# Side-chain swaps in a nanobody against the BYS1 domain protein

The target is the BYS1 domain protein from leotiomyceta.

Target sequence: MRFFLQTLVALATSVSATGIAVILNNSPRPIYVWSVGASIGPRRDIKAGGIYWEEMRRDDMTGGVAIKVTKSADGLYSGAPQQVFAYNLDGATVWYDLSTVFGEPFAGYRLEVVGDHGGTILWPNGTHPGGSQVKTAPSEGNVFFSIDPRA

Starting nanobody, numbered sequentially along the chain: DVQLVESGGGLVQPGGSLRLSCAASGFTVSSKDMGWFRQAPGKEREFIGAILAKDGRTFYAVSEKGRFTISRDNSKNTLYLQMNSLRPEDTAVYYCAALVIDDDDYDSDWYWGQGTLVTVSS

Backbone model:
């Protein structure tokens, strides 16, 4: 006789398909991309007008992932300026941001991150605009980072 | 070798619908990430969306109201772009593309079809 002891229906939200993190290179030059968690992923060379994408993941050691972008092929290791597009999966929510290291490689560009049903990060001049650059979206949606020439 | 041939472009009135086809040869459409792009006169090529080889999931850069839908038919080795609620600003040459990744030289690039013209005009 246990019909009214139903306290065990809270199914953990299964980690359904997570979204895609996308970088669109609308600049006139190639960019060089590394996906960095506890380890450094392979370099990807993305031509002008090209696209980089990865399925978003939670890193076992760092939690979050930093997708690092430089304008020179050896830029990650040579200490070149890096644009950092980072995300962190936290259950049904993804947290994402833009930052830079060693300078602002896309100064003069329009940088935009849009999460599906989520917040927008806008760097209209390719430089840190002040204030919080962290936004959230549902983790099942996509997060789309665009590097555009200034309008 | 990889070949992509777009078809189904033409003249359509605003608010109309059109389905573009991309016939692939030299590979199976489900074996590569594939996408659609467009280029309006005098503008840079614009990414529309992609379909993933791994699981058939789609994602789109050209947003709004689900106007565009990418699908594939493996039995016909064909990729589709369904376009609804068309606007004059959708006038462009539309390109099918297959993503090719070369791990040996870290290159990631789209292999293009020749394009099909869509004109949206009243």

All structures and effects on binding described here come from computational prediction, not from laboratory measurement.

## 1. Ile101Leu

Is the interaction with the target likely to be reinforced by Ile101Leu?

Result: No, it is likely left as is. In the binder's CDR3 loop, Ile101 only grazes target Arg44, whereas leucine rests against it. Binder Leu99 and Trp110 gain contact with target Trp53, while binder Phe47 loses target Phe144. These changes may offset each other, and the starting design remains the parent sequence.

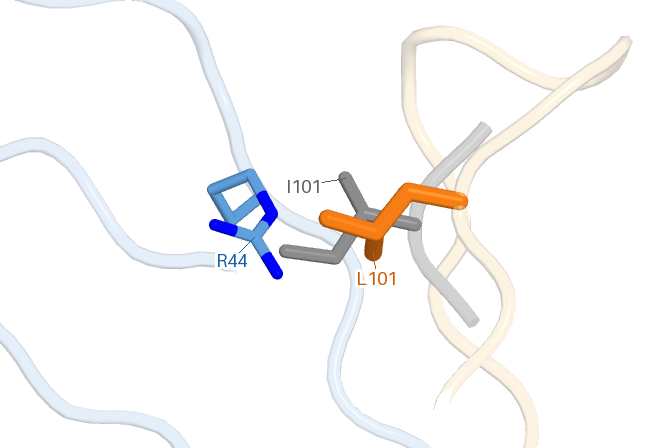
Ile101Leu beside target Arg44, with the old side chain in gray, the new one in orange and the target in blue. These views use one predicted model apiece and draw its polar contacts as dashes; the text follows the consensus of the predictions, so the two can differ.

## 2. Trp110Phe

How does the Trp110Phe variant fare against the target compared with the parent sequence?

Result: It is predicted to fare better. Tryptophan at this CDR3 position lies against target Ile51, and phenylalanine reaches both Ile51 and Trp53. Binder Ala50 also meets target Trp53 and binder Ile101 meets target Arg44, although binder Phe47 loses target Phe144. The smaller ring may settle more easily onto this hydrophobic patch. The swap is carried forward.

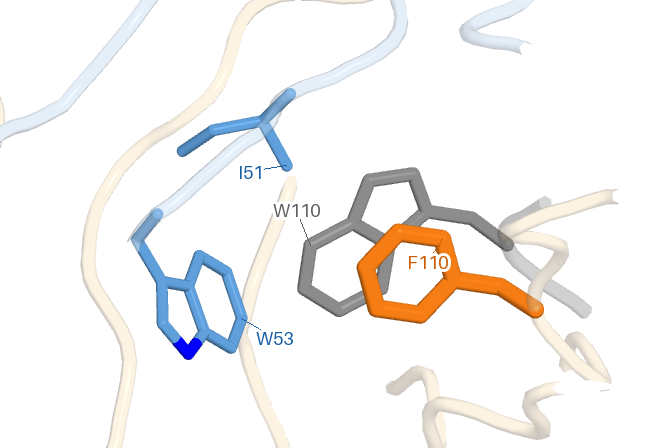
Trp110Phe with target Ile51 and Trp53.

## 3. Phe59Asp

Does Phe59Asp sacrifice predicted binding strength?

Result: Yes, a great deal of predicted strength is sacrificed. Phe59 in CDR2 covers target Ile20, Val22, Trp53 and Phe144. With aspartate, the nanobody cannot be placed reliably, so its new contacts are unknown. A short, charged side chain is probably a poor partner for this nonpolar surface. Phe59 stays.

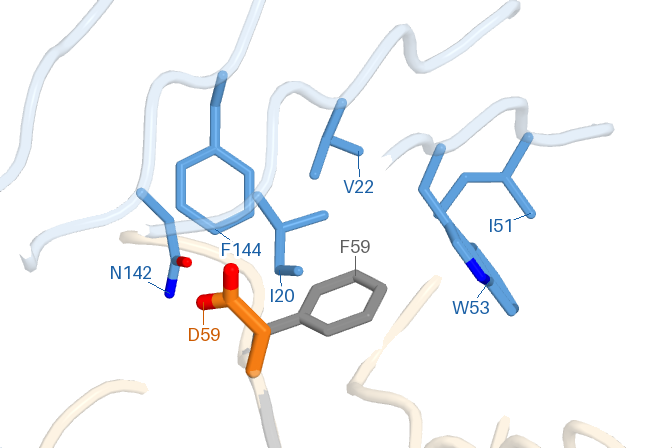
Phe59Asp laid onto the parent's pose, with target Ile20, Val22, Trp53 and Phe144.

## 4. Asp55Asn

Can I make the Asp55Asn swap without worrying about losing binding?

Result: Yes, binding is expected to improve. Asp55 in CDR2 sits close to target Glu55, putting like charges together. Asparagine is similar in size but neutral, and it hydrogen bonds to Glu55, plausibly turning a repulsion into an attraction. Packing shifts too: binder Phe47 trades target Leu24 for Trp53, binder Leu52 trades target Ile20 for Glu55, and binder Phe59 leaves target Phe144. The swap joins Trp110Phe in the parent sequence.

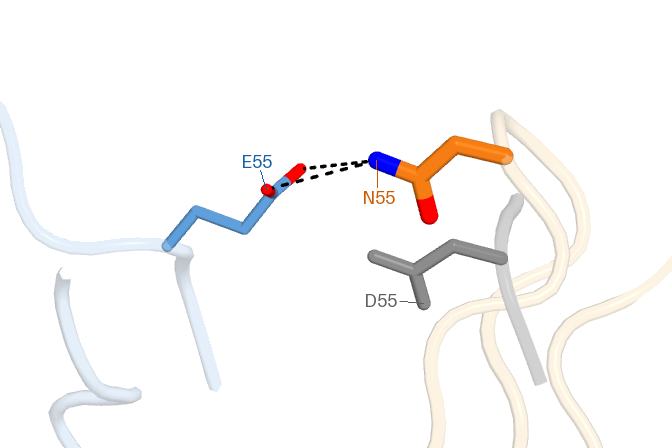
Asp55Asn with target Glu55.

## 5. Asp33Ile

Is the Asp33Ile variant predicted to bind less well than the parent sequence?

Result: Yes, much weaker binding is predicted. Asp33 in CDR1 lies against target Trp53 and hydrogen bonds to it. The variant yields no trustworthy bound arrangement to inspect. An isoleucine side chain cannot form that hydrogen bond, which may matter more than any added hydrophobicity. The swap is dropped.

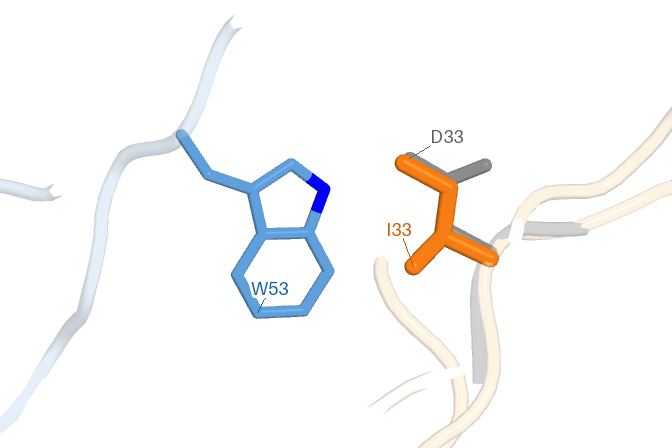
Asp33Ile laid onto the parent's pose, with target Trp53.

## 6. Tyr106Glu

Is Tyr106Glu likely to reinforce the interaction with the target?

Result: No, it is predicted to undermine it. Both residues at this CDR3 position lean on target Arg43 and form a backbone-to-backbone hydrogen bond with target Asp45, so the contacts do not explain the loss. Glutamate gains no salt bridge despite the neighboring arginine. Tyr106 is retained.

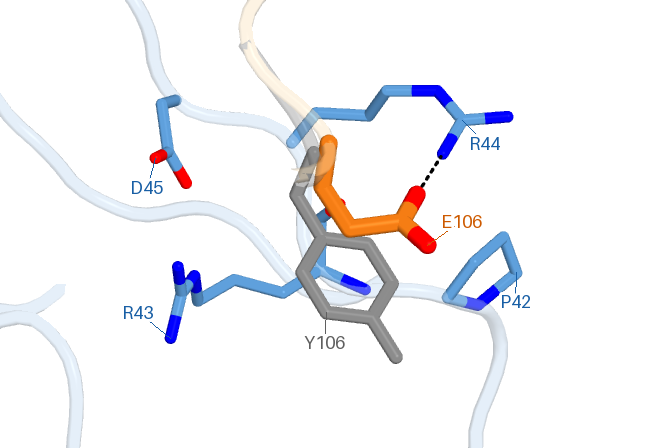
Tyr106Glu with target Pro42, Arg43, Arg44 and Asp45.

## 7. Asp103Tyr

How does the Asp103Tyr variant compare with the parent sequence?

Result: It fares about equally in the prediction. Asp103 in CDR3 forms a salt bridge with target Arg44 in the starting design, but only brushes it in the current parent. Tyrosine finds no consistent target contact. The position seems to contribute little at this stage, and the parent is unchanged.

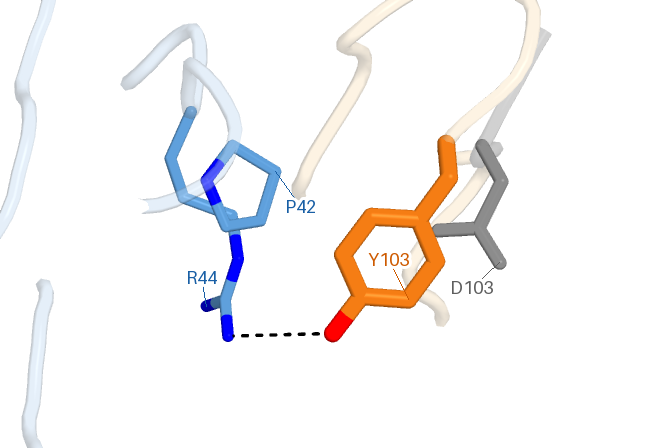
Asp103Tyr with target Pro42 and Arg44.

## 8. Asp33Met

Is modelled binding strength sacrificed by Asp33Met?

Result: Yes, computed strength falls sharply. Methionine gives up the CDR1 aspartate's hydrogen bond and packing with target Trp53, and only skims target Ile51. The nanobody shifts: its Phe47 and Ala50 leave target Trp53 and its Leu52 leaves target Glu55, while its Phe47 and Phe59 reach target Leu24 and Phe144, respectively. Together with Asp33Ile, this suggests that a small hydrogen-bond acceptor here helps position the binder. Asp33 stays.

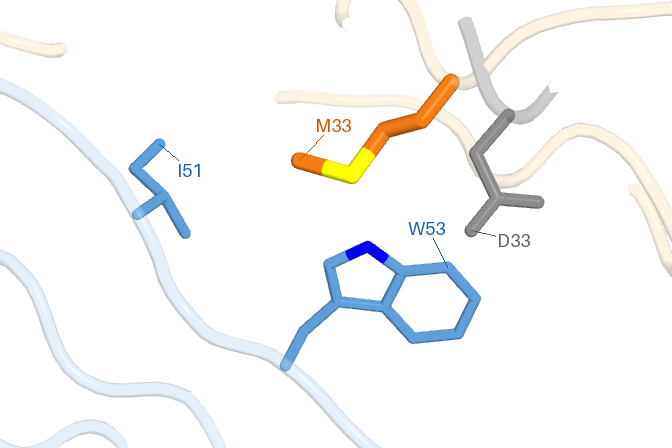
Asp33Met with target Ile51 and Trp53.

## 9. Arg57His

Can I order Arg57His without worrying about losing binding?

Result: No, binding is predicted to drop. Arg57 in CDR2 hydrogen bonds to the backbone of target Thr18 and forms a salt bridge with target Glu55. Histidine, shorter and mostly uncharged, does neither and instead rests on target Ile20, apparently too little compensation. The swap is not kept.

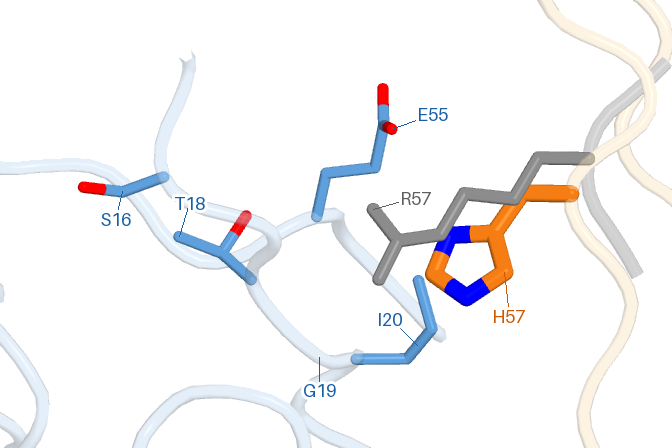
Arg57His with target Thr18, Ile20 and Glu55.

## 10. Arg57Leu

Is the Arg57Leu variant expected to show weaker binding than the parent sequence?

Result: Yes, weaker binding is expected. Leucine makes only glancing contact with target Thr18, Ile20 and Glu55. Its nonpolar side chain can supply neither arginine's hydrogen bond nor its salt bridge, which probably accounts for the decline. The parent keeps Arg57.

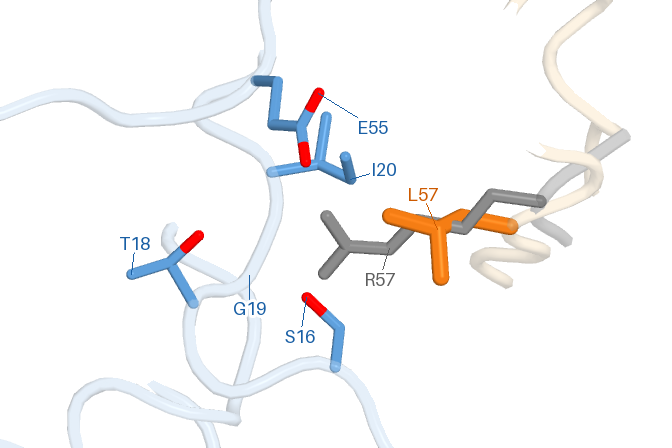
Arg57Leu with target Thr18, Ile20 and Glu55.

## 11. Arg57Val

Is the interaction likely to be reinforced by Arg57Val?

Result: No, the modelled interaction is undermined. Valine loses the links to target Thr18 and Glu55 and scarcely reaches target Ile20, and it is set aside. Histidine, leucine and valine all fall short, suggesting that this position benefits from arginine's combination of reach, charge and hydrogen-bond donors.

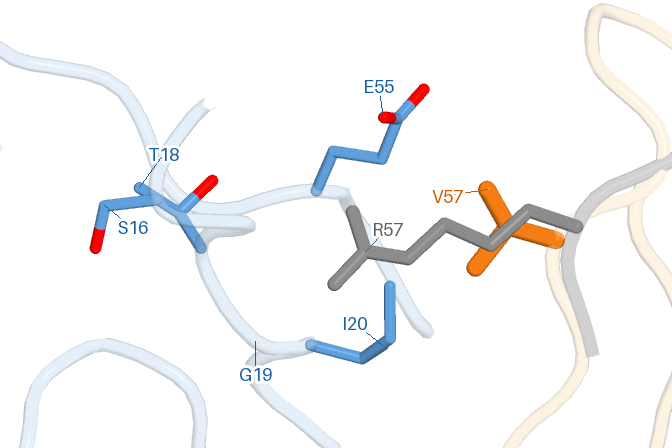
Arg57Val with target Thr18, Ile20 and Glu55.

## 12. Leu52Lys

How does the Leu52Lys variant fare relative to the parent sequence?

Result: It is predicted to fare far worse. Leu52 in CDR2 sits against target Trp53 and Glu55. Lysine keeps only Trp53 and forms no salt bridge with Glu55, despite its opposite charge. One possible cost is partly burying a positive charge in a loop that already carries binder Lys54 and Arg57. Leu52 stays.

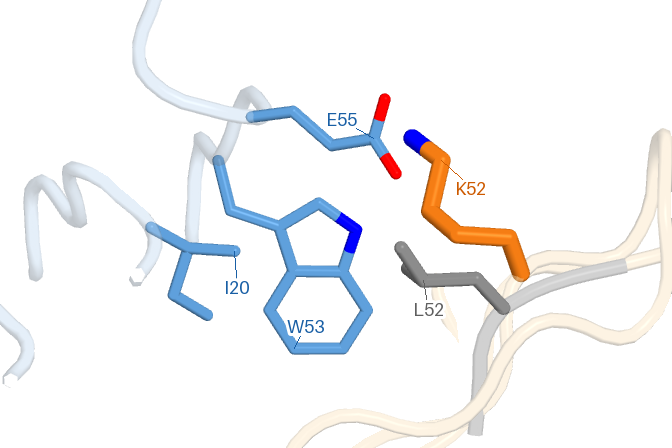
Leu52Lys with target Ile20, Trp53 and Glu55.

## 13. Phe59Trp

Does Phe59Trp give up computed binding strength?

Result: Yes, the predicted loss is large. Tryptophan preserves this CDR2 position's contacts with target Ile20, Val22 and Trp53 and adds Phe144, but binder Arg57 loses its salt bridge with target Glu55. The bulkier ring may disturb the surrounding loop, so touching more of the target need not help. The swap is discarded.

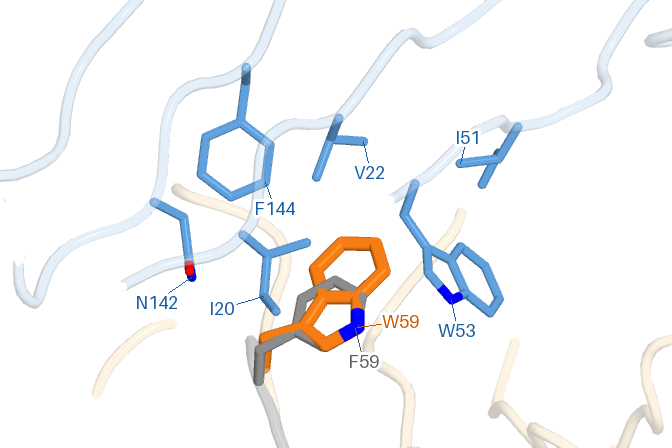
Phe59Trp with target Ile20, Val22, Trp53 and Phe144.

## 14. Phe59Met

Can I choose Phe59Met and count on keeping binding?

Result: No, binding is expected to drop steeply. Methionine still meets target Ile20 and Trp53 but misses Val22, and the parent keeps Phe59. With aspartate and tryptophan also faring much worse, the patch appears to favor phenylalanine's particular size and flat shape, beyond hydrophobicity alone.

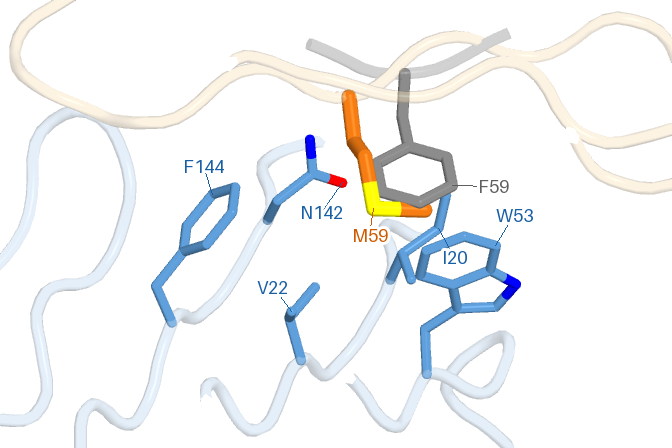
Phe59Met with target Ile20, Val22, Trp53 and Phe144.

## 15. Ser108Phe

Would the Ser108Phe variant be expected to bind less well than the parent sequence?

Result: No; better binding is predicted. Ser108 in CDR3 offers only a backbone-to-backbone hydrogen bond with target Asp45. Phenylalanine keeps that bond and nestles among target Arg44, Ile46, Ile51, Tyr52 and Trp53. Binder Tyr106 also gains packing against target Asp45, while binder Leu52 leaves target Trp53. The ring probably fills a largely nonpolar space that serine leaves empty. The swap is carried forward.

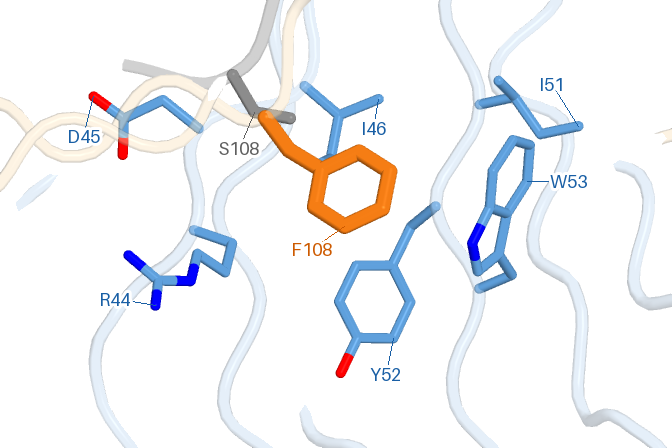
Ser108Phe with target Arg44, Asp45, Ile46, Ile51, Tyr52 and Trp53.

## 16. Phe110Trp

Is the interaction likely to be reinforced by Phe110Trp, which restores the starting residue?

Result: No, it is predicted to be severely undermined. Either ring contacts target Ile51 and Trp53, but with tryptophan, binder Phe108 loses target Trp53 and binder Arg57 loses its salt bridge with target Glu55. In exchange, Arg57 hydrogen bonds to the backbone of target Glu140, binder Leu52 regains target Trp53, and binder Asp103 forms a salt bridge with target Arg44. These gains apparently do not compensate. As variant 2 also suggests, tryptophan may be too bulky here, perhaps more so beside Phe108. Phe110 stays.

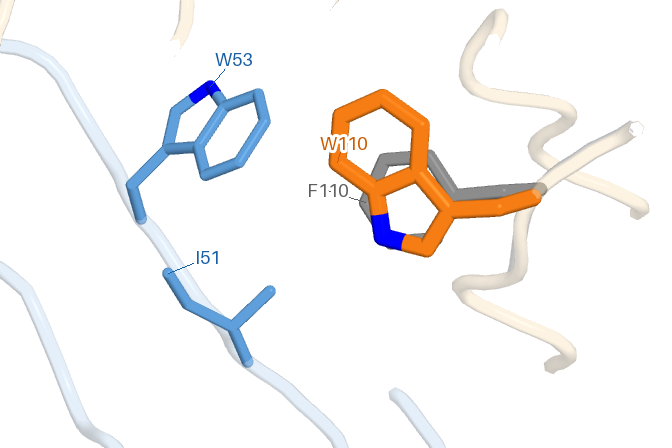
Phe110Trp with target Ile51 and Trp53.

## What this target wants from a binder

The best design combines Asp55Asn + Ser108Phe + Trp110Phe. It is predicted to be far better than the starting nanobody, and its interface is modelled with confidence.

Final sequence: DVQLVESGGGLVQPGGSLRLSCAASGFTVSSKDMGWFRQAPGKEREFIGAILAKNGRTFYAVSEKGRFTISRDNSKNTLYLQMNSLRPEDTAVYYCAALVIDDDDYDFDFYWGQGTLVTVSS

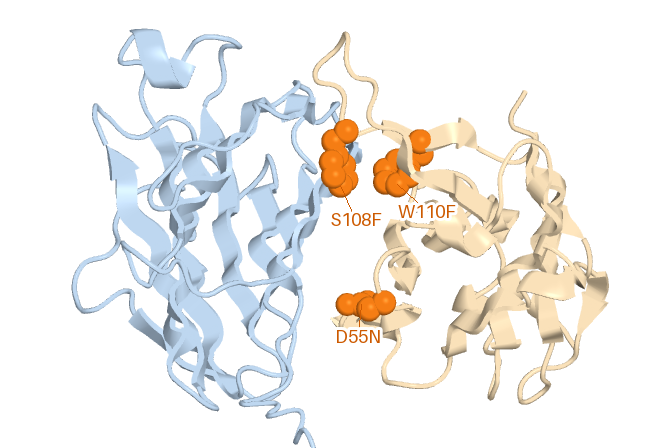
The whole final complex, with the target in pale blue, the binder in pale orange and the side chains changed by Asp55Asn + Ser108Phe + Trp110Phe as orange spheres.

The predictions favor closely fitted coverage of the target's hydrophobic strands around Ile51 and Trp53. Phenylalanine is the best residue tried at binder positions 59, 108 and 110, with Phe59 extending the coverage to target Ile20 and Val22. Binder Ala50 and framework Phe37, Phe47 and Val62 add nonpolar contacts, though no variant tests them. A small polar residue also appears to belong here: binder Asp33, hydrogen bonded to target Trp53.

Around target Glu55, the predictions favor a neutral hydrogen-bonding partner at binder position 55, leucine at 52 and a long, positive arginine at 57, alongside the salt bridge from Lys54. In CDR3, the backbones of Tyr106 and Phe108 pair with target Asp45, and Asp109 forms a salt bridge with target Lys47. The swaps tried at binder positions 101 and 103 make little difference.

The predictions argue against tryptophan at binder positions 59 and 110, aspartate or methionine at 59, nonpolar replacements for Asp33, and shorter, uncharged replacements for Arg57. They also disfavor a negative charge at 55, facing target Glu55. An opposite charge nearby is not reason enough to add one, since both Leu52Lys and Tyr106Glu weaken predicted binding.